The target is a bacterial PrcB C-terminal domain-containing protein.

Target sequence: MEKQYLLVAEQMIFRNNRLTAINIWDQLTAIHSPAKFNFDLAFICGPSWQPGEYDLKFKIKAVTTGEEFEVGAIKVKITSEQSVFNAIASNVNIAMGEESGNVIFIVERDGQEIYSREYPVVYFYKIKQESQEAQEPVEA

Starting binder: HRPEKSFNLVRTNEGSVLFLVDERGKATPLATASLDPDAPHGVRLDELTEIPGFTAEDYAQARRHARRVLER

Here is the predicted structure of the unmutated complex.
């Protein structure tokens, strides 16, 4: 059975085939909209993948607009001797605003979506508090 | 004078790919990258994609970015 998950963090360090994730996020947070978000991603795959070569692609999708684009890609090789791997994208930068909504991180393998996870995008300061925002957003 | 370019790097234990990143965050592959003390800025680039308008300074920036990531 395949076992896989994605981490978002301020920094990933990869030494001696070991991953350290520094300040793992559970949401994207900025002071004001719009904002640029800078982070590292890791996709960790367990020992369940069959040996072979796979094309991995990392994508971002803005939930509200549906806009989707690639933020990285790499070919990985799985052997009988090396069935666990980390694929790490460093210095991912994306521009988001309130109109974009939340973000979905998508991982494709050979063109097939194999993982996705939605992250809240939260802005601390309300720029327009006057008449049209009668209530604060519910935080996740 | 030229605007600075932005780059990211995707890696595994077996290799890495360097990308050019636009203002939105969309990544376009630029080269495979590896540490090599005999290469410019300590980084060897293979399968380099020529990008119209890129200068030697742009490729040097790309190599420095890759080195910083690959060393950590």
């Amino acid at each position: 059975m395949e076992k896989q998950y994605l981490l978002v963090a301020e920094q990933m360090i990869f030494r001696n085939n070991r991953l350290t994730a520094i300040n793992i996020w559970d949401q994207l947070t900025a002071i004001h909209s719009p904002a640029k978000f800078n982070f590292d991603l890791a996709f960790i795959c367990g020992p369940s993948w069959q040996p072979g070569e796979y094309d991995l692609k990392f994508k971002i999708k803005a939930v509200t607009t549906g806009e989707e684009f690639e933020v990285g890609a790499i070919k990985v090789k799985i052997t009988s001797e090396q069935s666990v791997f980390n694929a790490i994208a460093s210095n991912v930068n994306i521009a988001m605003g309130e109109e974009s909504g939340n973000v979905i991180f998508i991982v494709e393998r050979d063109g097939q979506e194999i993982y996705s996870r939605e992250y809240p995008v939260v802005y601390f300061y309300k720029i327009k508090q006057e008449s049209q925002e009668a209530q604060e957003p519910v935080e996740a | 004078h030229r605007p600075e370019k932005s780059f990211n790097l995707v890696r595994t234990n077996e290799g890495s790919v360097l990308f050019l990143v636009d203002e939105r965050g969309k990544a376009t592959p630029l080269a495979t990258a590896s540490l090599d003390p005999d290469a410019p800025h300590g980084v060897r680039l293979d399968e380099l994609t020529e990008i119209p308008g890129f200068t030697a300074e742009d490729y040097a920036q790309a190599r420095r970015h890759a080195r910083r990531v690959l060393e950590r």

All structures and binding effects described here are computed, not measured.

Do F19H, R24S and E47K together improve or worsen binding? Prediction: Neither; they look neutral, and none is kept. The binder's His19 adds a hydrogen bond to the target's Ala73 backbone, while Ser24 loses arginine's salt bridge to target Glu67 and its bonds to Ala95. Gain and loss may cancel. Position 47 makes no steady contact.

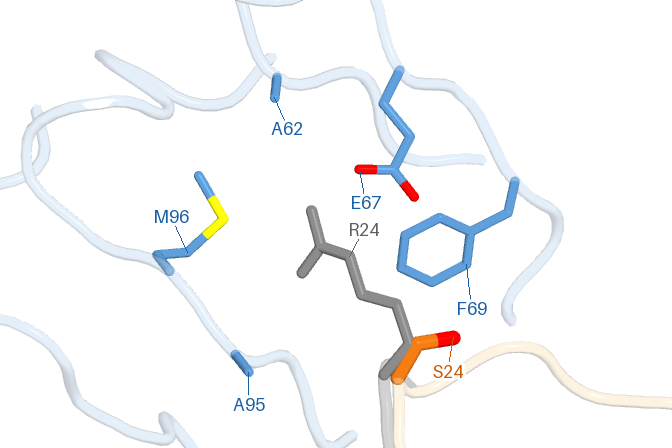
R24S near target Glu67, Phe69 and Ala95, with the old side chain gray, the new one orange and target residues blue. Dashes in these pictures mark polar contacts in a single prediction; the discussion ignores those that don't recur across predictions.

Are R11F and R72H worth making? Prediction: Probably not; binding falls. In the binder's first strand, Phe11 adds packing on target Ile88. However, His72 gives up arginine's salt bridge to target Asp40 and backbone pairing with Phe14, which may outweigh that addition.

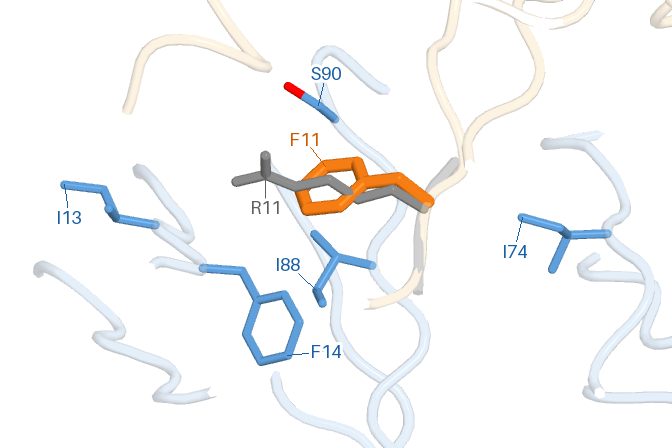
R11F beside target Phe14 and Ile88.

Is the mutant with F19H and K26R a stronger binder than the working design? Prediction: Yes, stronger, and it becomes the working design. In the binder's second strand, histidine preserves phenylalanine's packing on target Gly72 and Ala73, and its polar ring adds a hydrogen bond to the Ala73 backbone. Binder Arg26 rests on target Phe69 as lysine did. The new bond plausibly helps, though neither substitution is tested alone.

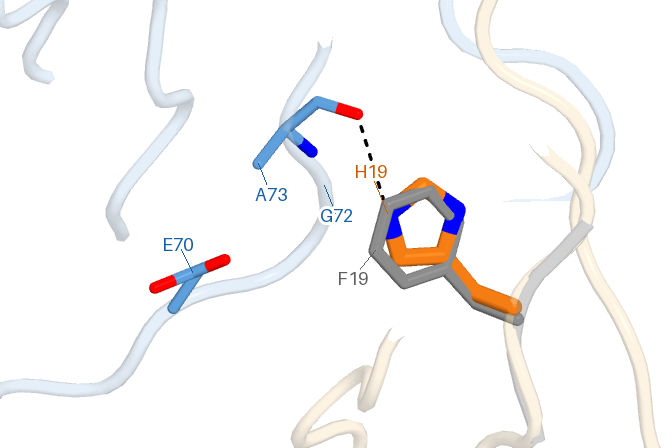
F19H beside target Gly72 and Ala73.

Do N8Y and S16M push affinity up or down? Prediction: Sharply down, with no reliable bound structure. Binder Asn8 had hydrogen-bonded to the target's Val71 backbone and nestled against Asn91, where tyrosine may be too bulky. Binder Ser16 had only grazed target Ile74.

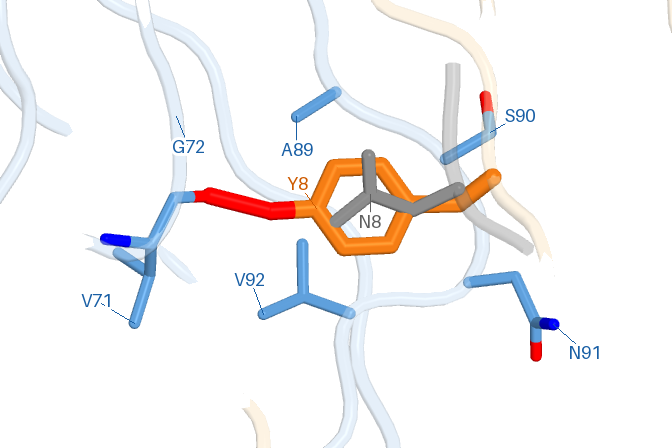
N8Y near target Val71 and Asn91.

Is binding helped or hurt by F7S and V21L? Prediction: Badly hurt, and the binder's placement becomes uncertain. Its Phe7 had bonded to target Asn91 through the backbone, and its Val21 only brushed target Asn93. These contacts do not explain the drop; the binder's own fold may suffer.

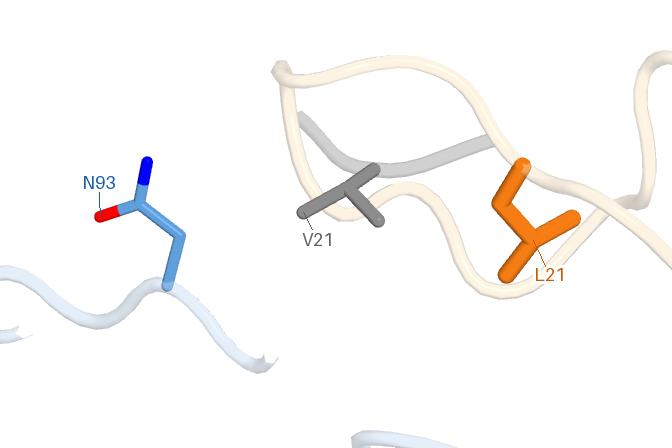
V21L near target Asn93, with the mutant laid onto the earlier design's pose.

Would R24S with R26K pay off? Prediction: Probably not; binding weakens. Binder Ser24 retains backbone pairing with target Ala95 but cannot replace arginine's salt bridge to Glu67 or its packing on Phe69. Binder Lys26 still lies on Phe69, so the visible damage centers on position 24.

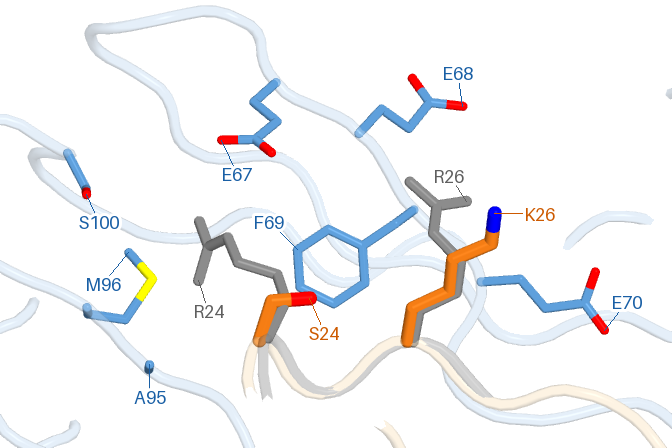
R24S and R26K near target Glu67, Phe69 and Ala95.

Does the mutant carrying E14D, R24H and H65R bind more tightly than the working design? Prediction: No, more weakly. Binder His24, shorter than arginine and mostly uncharged, loses the links to target Glu67 and Ala95. In the binder's helix, Arg65 loosens the contact with target Asn91, while loop residue 14 remains barely in reach of target Lys77.

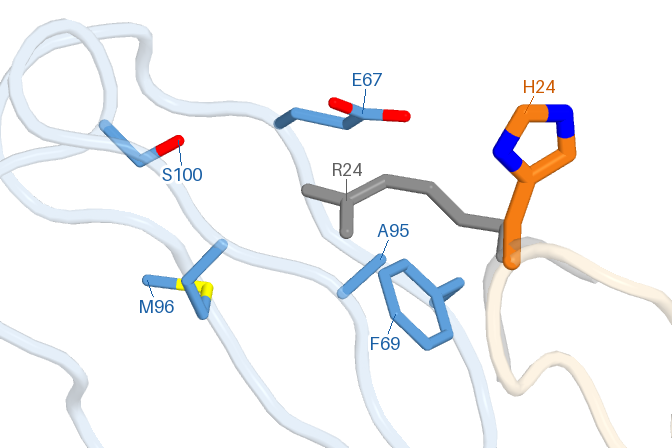
R24H near target Glu67, Phe69 and Ala95.

Which way do N13P, R24S and E71S move affinity? Prediction: Down. Binder Pro13 packs on target Phe14 as asparagine did, and position 71 still only skims target Arg15. The likeliest cost is again the removal of binder Arg24, with its salt bridge and hydrogen bonds.

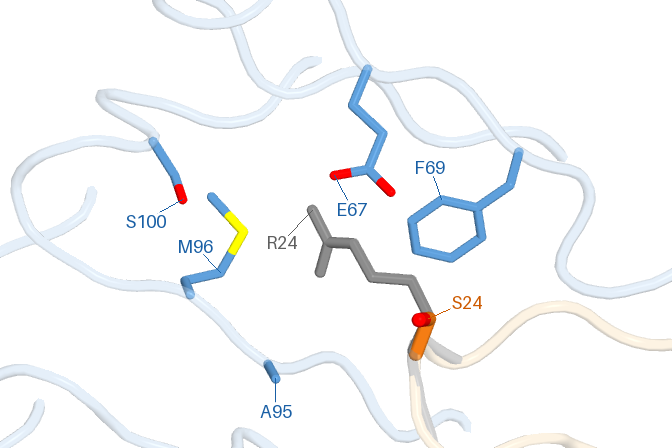
R24S near target Glu67, Phe69 and Ala95.

Do L9M and E14K strengthen or weaken the binder's hold on the target? Prediction: Neither, so the working design stands. Binder residue 9 pairs with target Ser90 through its backbone, which methionine does as well as leucine. Binder Lys14 trades a faint contact with target Lys77 for an equally faint one with Gln82.

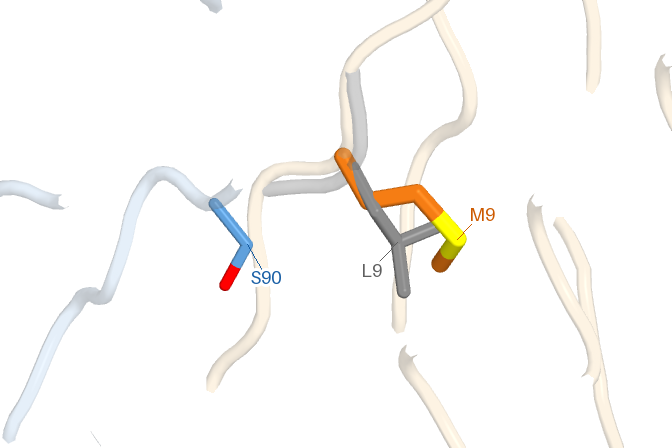
L9M beside target Ser90.

Is it worth introducing S6Q, E14Q and A56E? Prediction: Probably, yes; binding improves, and all three are carried forward. The binder's Gln14 now packs on target Lys77 and hydrogen-bonds to its backbone; unlike glutamate, an amide can donate such a bond as well as accept one. Binder residues 6 and 56 make little or no contact, so Gln14 is the likeliest contributor.

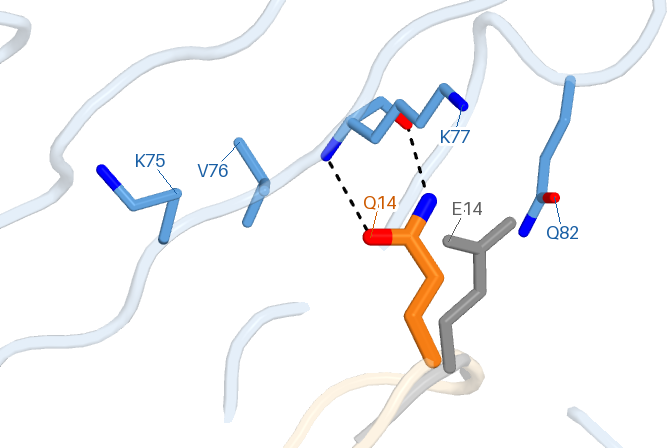
E14Q beside target Lys77 and Gln82.

With V10A and V69H, is the binder stronger than the working design? Prediction: No, weaker. Binder Val10 had filled a largely nonpolar patch formed by target Phe58, Gly72, Ile74 and Ala89. Alanine reaches only Ile74, probably leaving a gap. In the binder's helix, His69 also loses valine's packing on target Ser90.

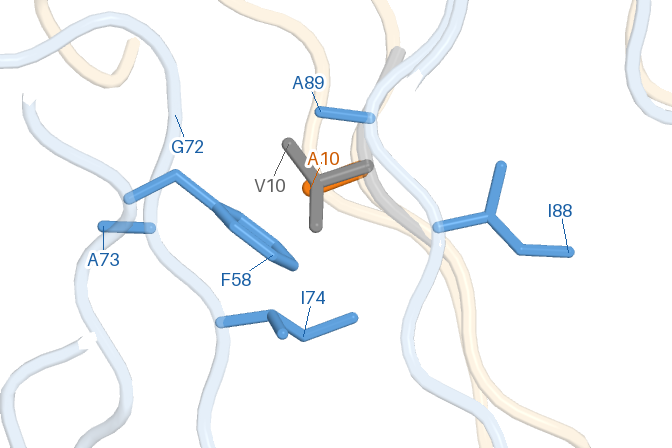
V10A among target Phe58, Gly72, Ile74 and Ala89.

Do E23K and R72Y raise or lower affinity? Prediction: They lower it. Uncharged Tyr72 at the binder's end cannot form the salt bridge to target Asp40, and it loses the packing on Gln11 and backbone pairing with Phe14. Binder residue 23 hardly meets the target with either charge.

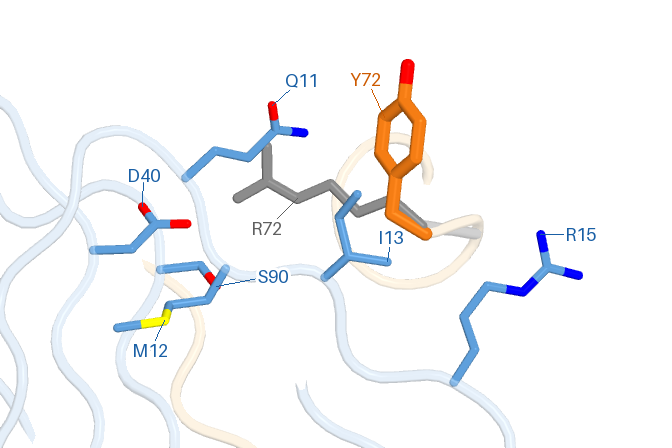
R72Y near target Gln11 and Asp40.

Do L9Y and E23D improve or worsen binding? Prediction: They worsen it greatly. Binder Tyr9 keeps the backbone bond to target Ser90 and Asp23 stays peripheral, so direct contacts explain little. Binder His65 slips off target Asn91, hinting that the large ring disturbs the helix where flexible methionine did not.

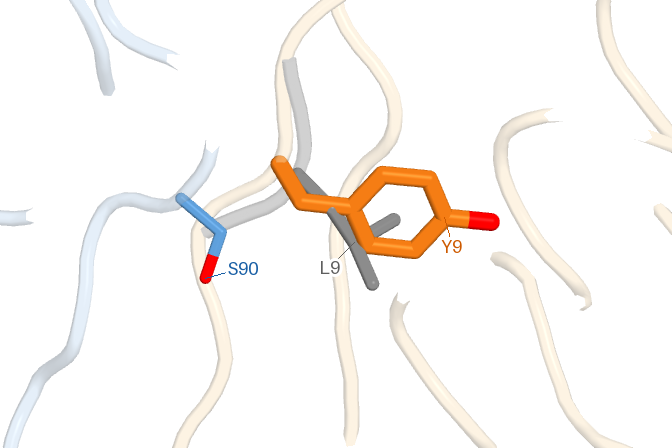
L9Y beside target Ser90.

Are S16F and R26Q worthwhile? Prediction: Probably not; binding drops steeply. Binder Gln26 leaves target Phe69 for Glu70, and nearby binder Arg24 loses its packing on target Glu67. Binder Phe16 adds bulk yet still only grazes target Ile74. Either substitution could be responsible.

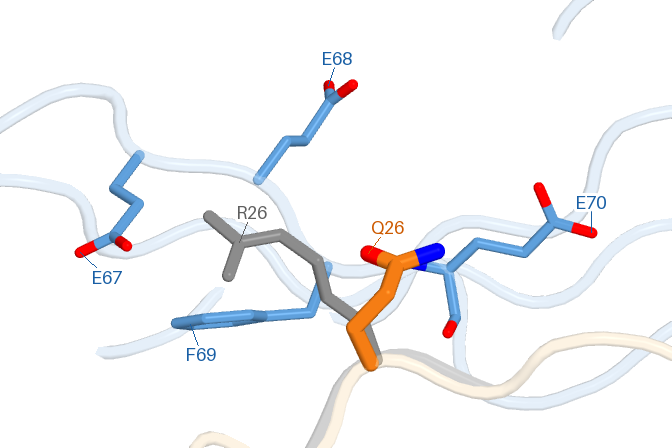
R26Q near target Phe69 and Glu70.

Does the mutant with A27R and R72G outperform the working design? Prediction: No, it is far weaker, with no dependable docking arrangement. In the binder's third strand, Ala27 had paired with the target's Glu70 backbone and sat against Val71, where arginine may not fit. Glycine at binder position 72 also removes the charge that engaged target Asp40.

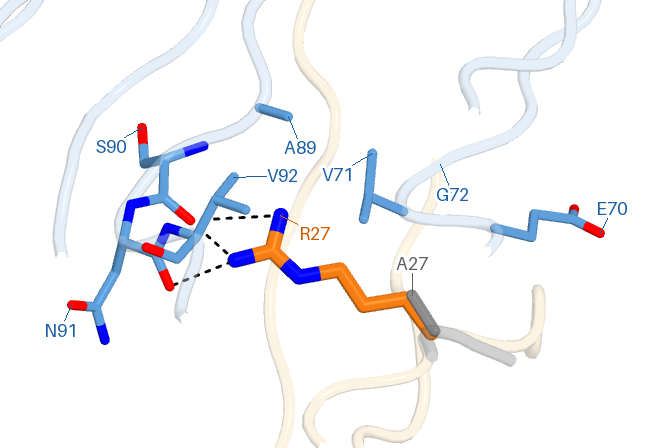
A27R near target Glu70 and Val71.

Does affinity go up or down with H65Q and V69L? Prediction: Up, and both join the working design. Along the binder's helix, Gln65 eases away from target Asn91, while the longer Leu69 packs on it in place of valine's contact with Ser90. Leucine may cover this surface better. The gain comes despite binder Arg72 losing its hydrogen bond to target Ser90.

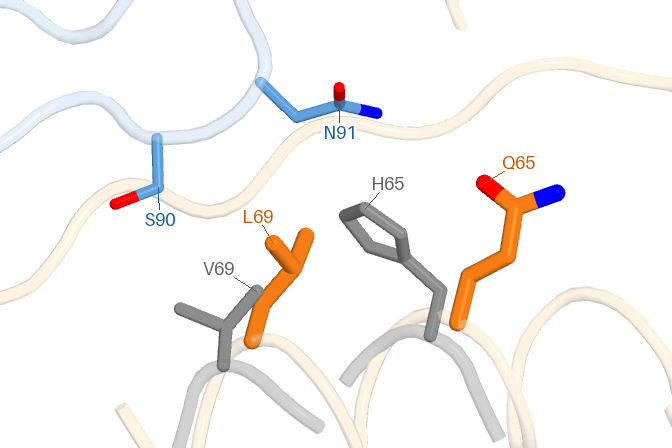
V69L and H65Q beside target Ser90 and Asn91.

Do N8Q, V17F and R24Q help or harm binding? Prediction: They harm it severely. Binder Gln8 keeps the bond to target Val71 but shifts from Asn91 to Val92, and Gln24 loses the links to target Glu67 and Ala95. Binder Phe17 reaches target Lys75, but binder Thr12 loses its packing on target Ile74, suggesting crowding.

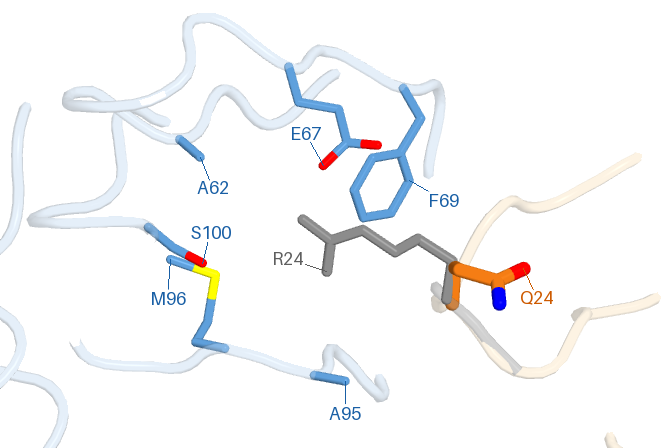
R24Q near target Glu67, Phe69 and Ala95.

Is there anything to gain from N8R, V10L and G15Y? Prediction: Probably not; binding declines. Binder Arg8 adds a bond to the target's Asn91 backbone, Tyr15 adds one to target Lys75, and Leu10 covers the same patch as valine. Binder Arg24 loses its backbone pairing with target Ala95, but the contacts give no clear explanation. Extra bulk may strain the fit.

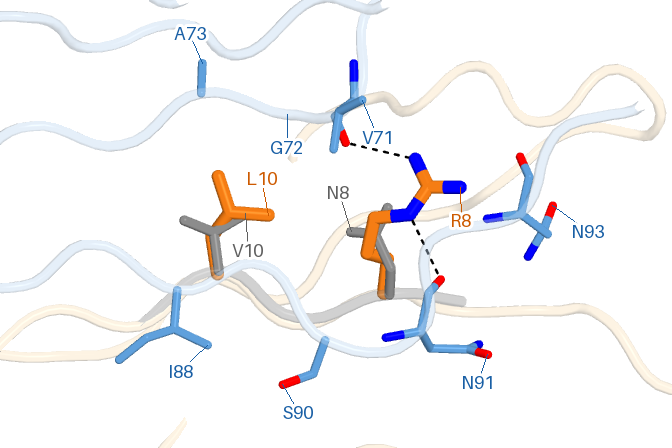
V10L and N8R near target Val71, Gly72 and Asn91.

Is the mutant with L9P and Q65M stronger than the working design? Prediction: No, much weaker. Binder Pro9 still bonds to target Ser90, but proline lacks a backbone NH and tends to distort strands. Consistent with that, binder Phe7 loses its bond to target Asn91, and binder Asn8 its bond to target Val71. Binder Met65 makes no lasting contact.

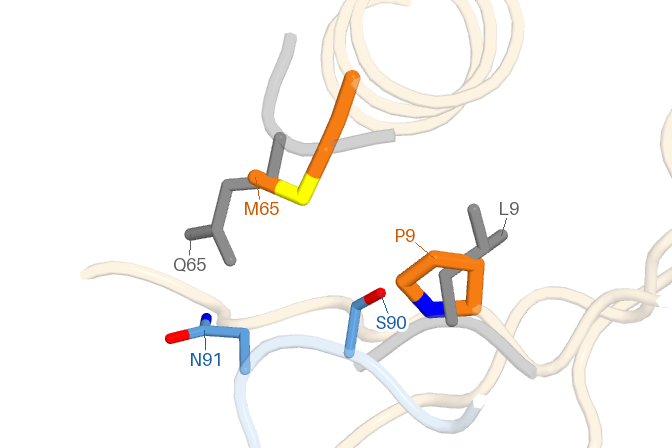
L9P and Q65M near target Ser90 and Asn91.

The best design overall carries S6Q, E14Q, F19H, K26R, A56E, H65Q and V69L. It is predicted to bind far better than the starting binder, through a confidently modelled interface.

Final binder: HRPEKQFNLVRTNQGSVLHLVDERGRATPLATASLDPDAPHGVRLDELTEIPGFTEEDYAQARRQARRLLER

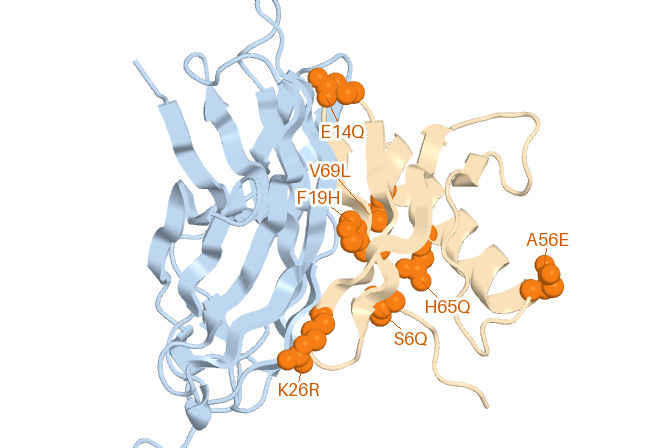
The final complex, with the target pale blue, the binder pale orange and the side chains that differ from the start as orange spheres.

The predictions favor a binder whose first strand pairs with the target's Ile88 and Ser90 backbone. Within that strand, they favor asparagine at 8, leucine or methionine at 9, and valine at 10 to fill the patch around target Phe58 and Ile74. Arginines at binder positions 24 and 72 supply salt bridges to target Glu67 and Asp40, while binder Ala27 fits against target Val71.

The predicted gains come with binder His19 and Gln14 bonding to the target backbone at Ala73 and Lys77, Arg26 resting on target Phe69, and Leu69 packing on target Asn91. Because substitutions come in groups, individual credit remains an inference.

The predictions argue against replacing Arg24 or Arg72 of the binder, shrinking its Val10, placing proline or tyrosine at 9, or adding bulk at 8, 16 or 27. On this target, extra contacts alone do not ensure better predicted binding.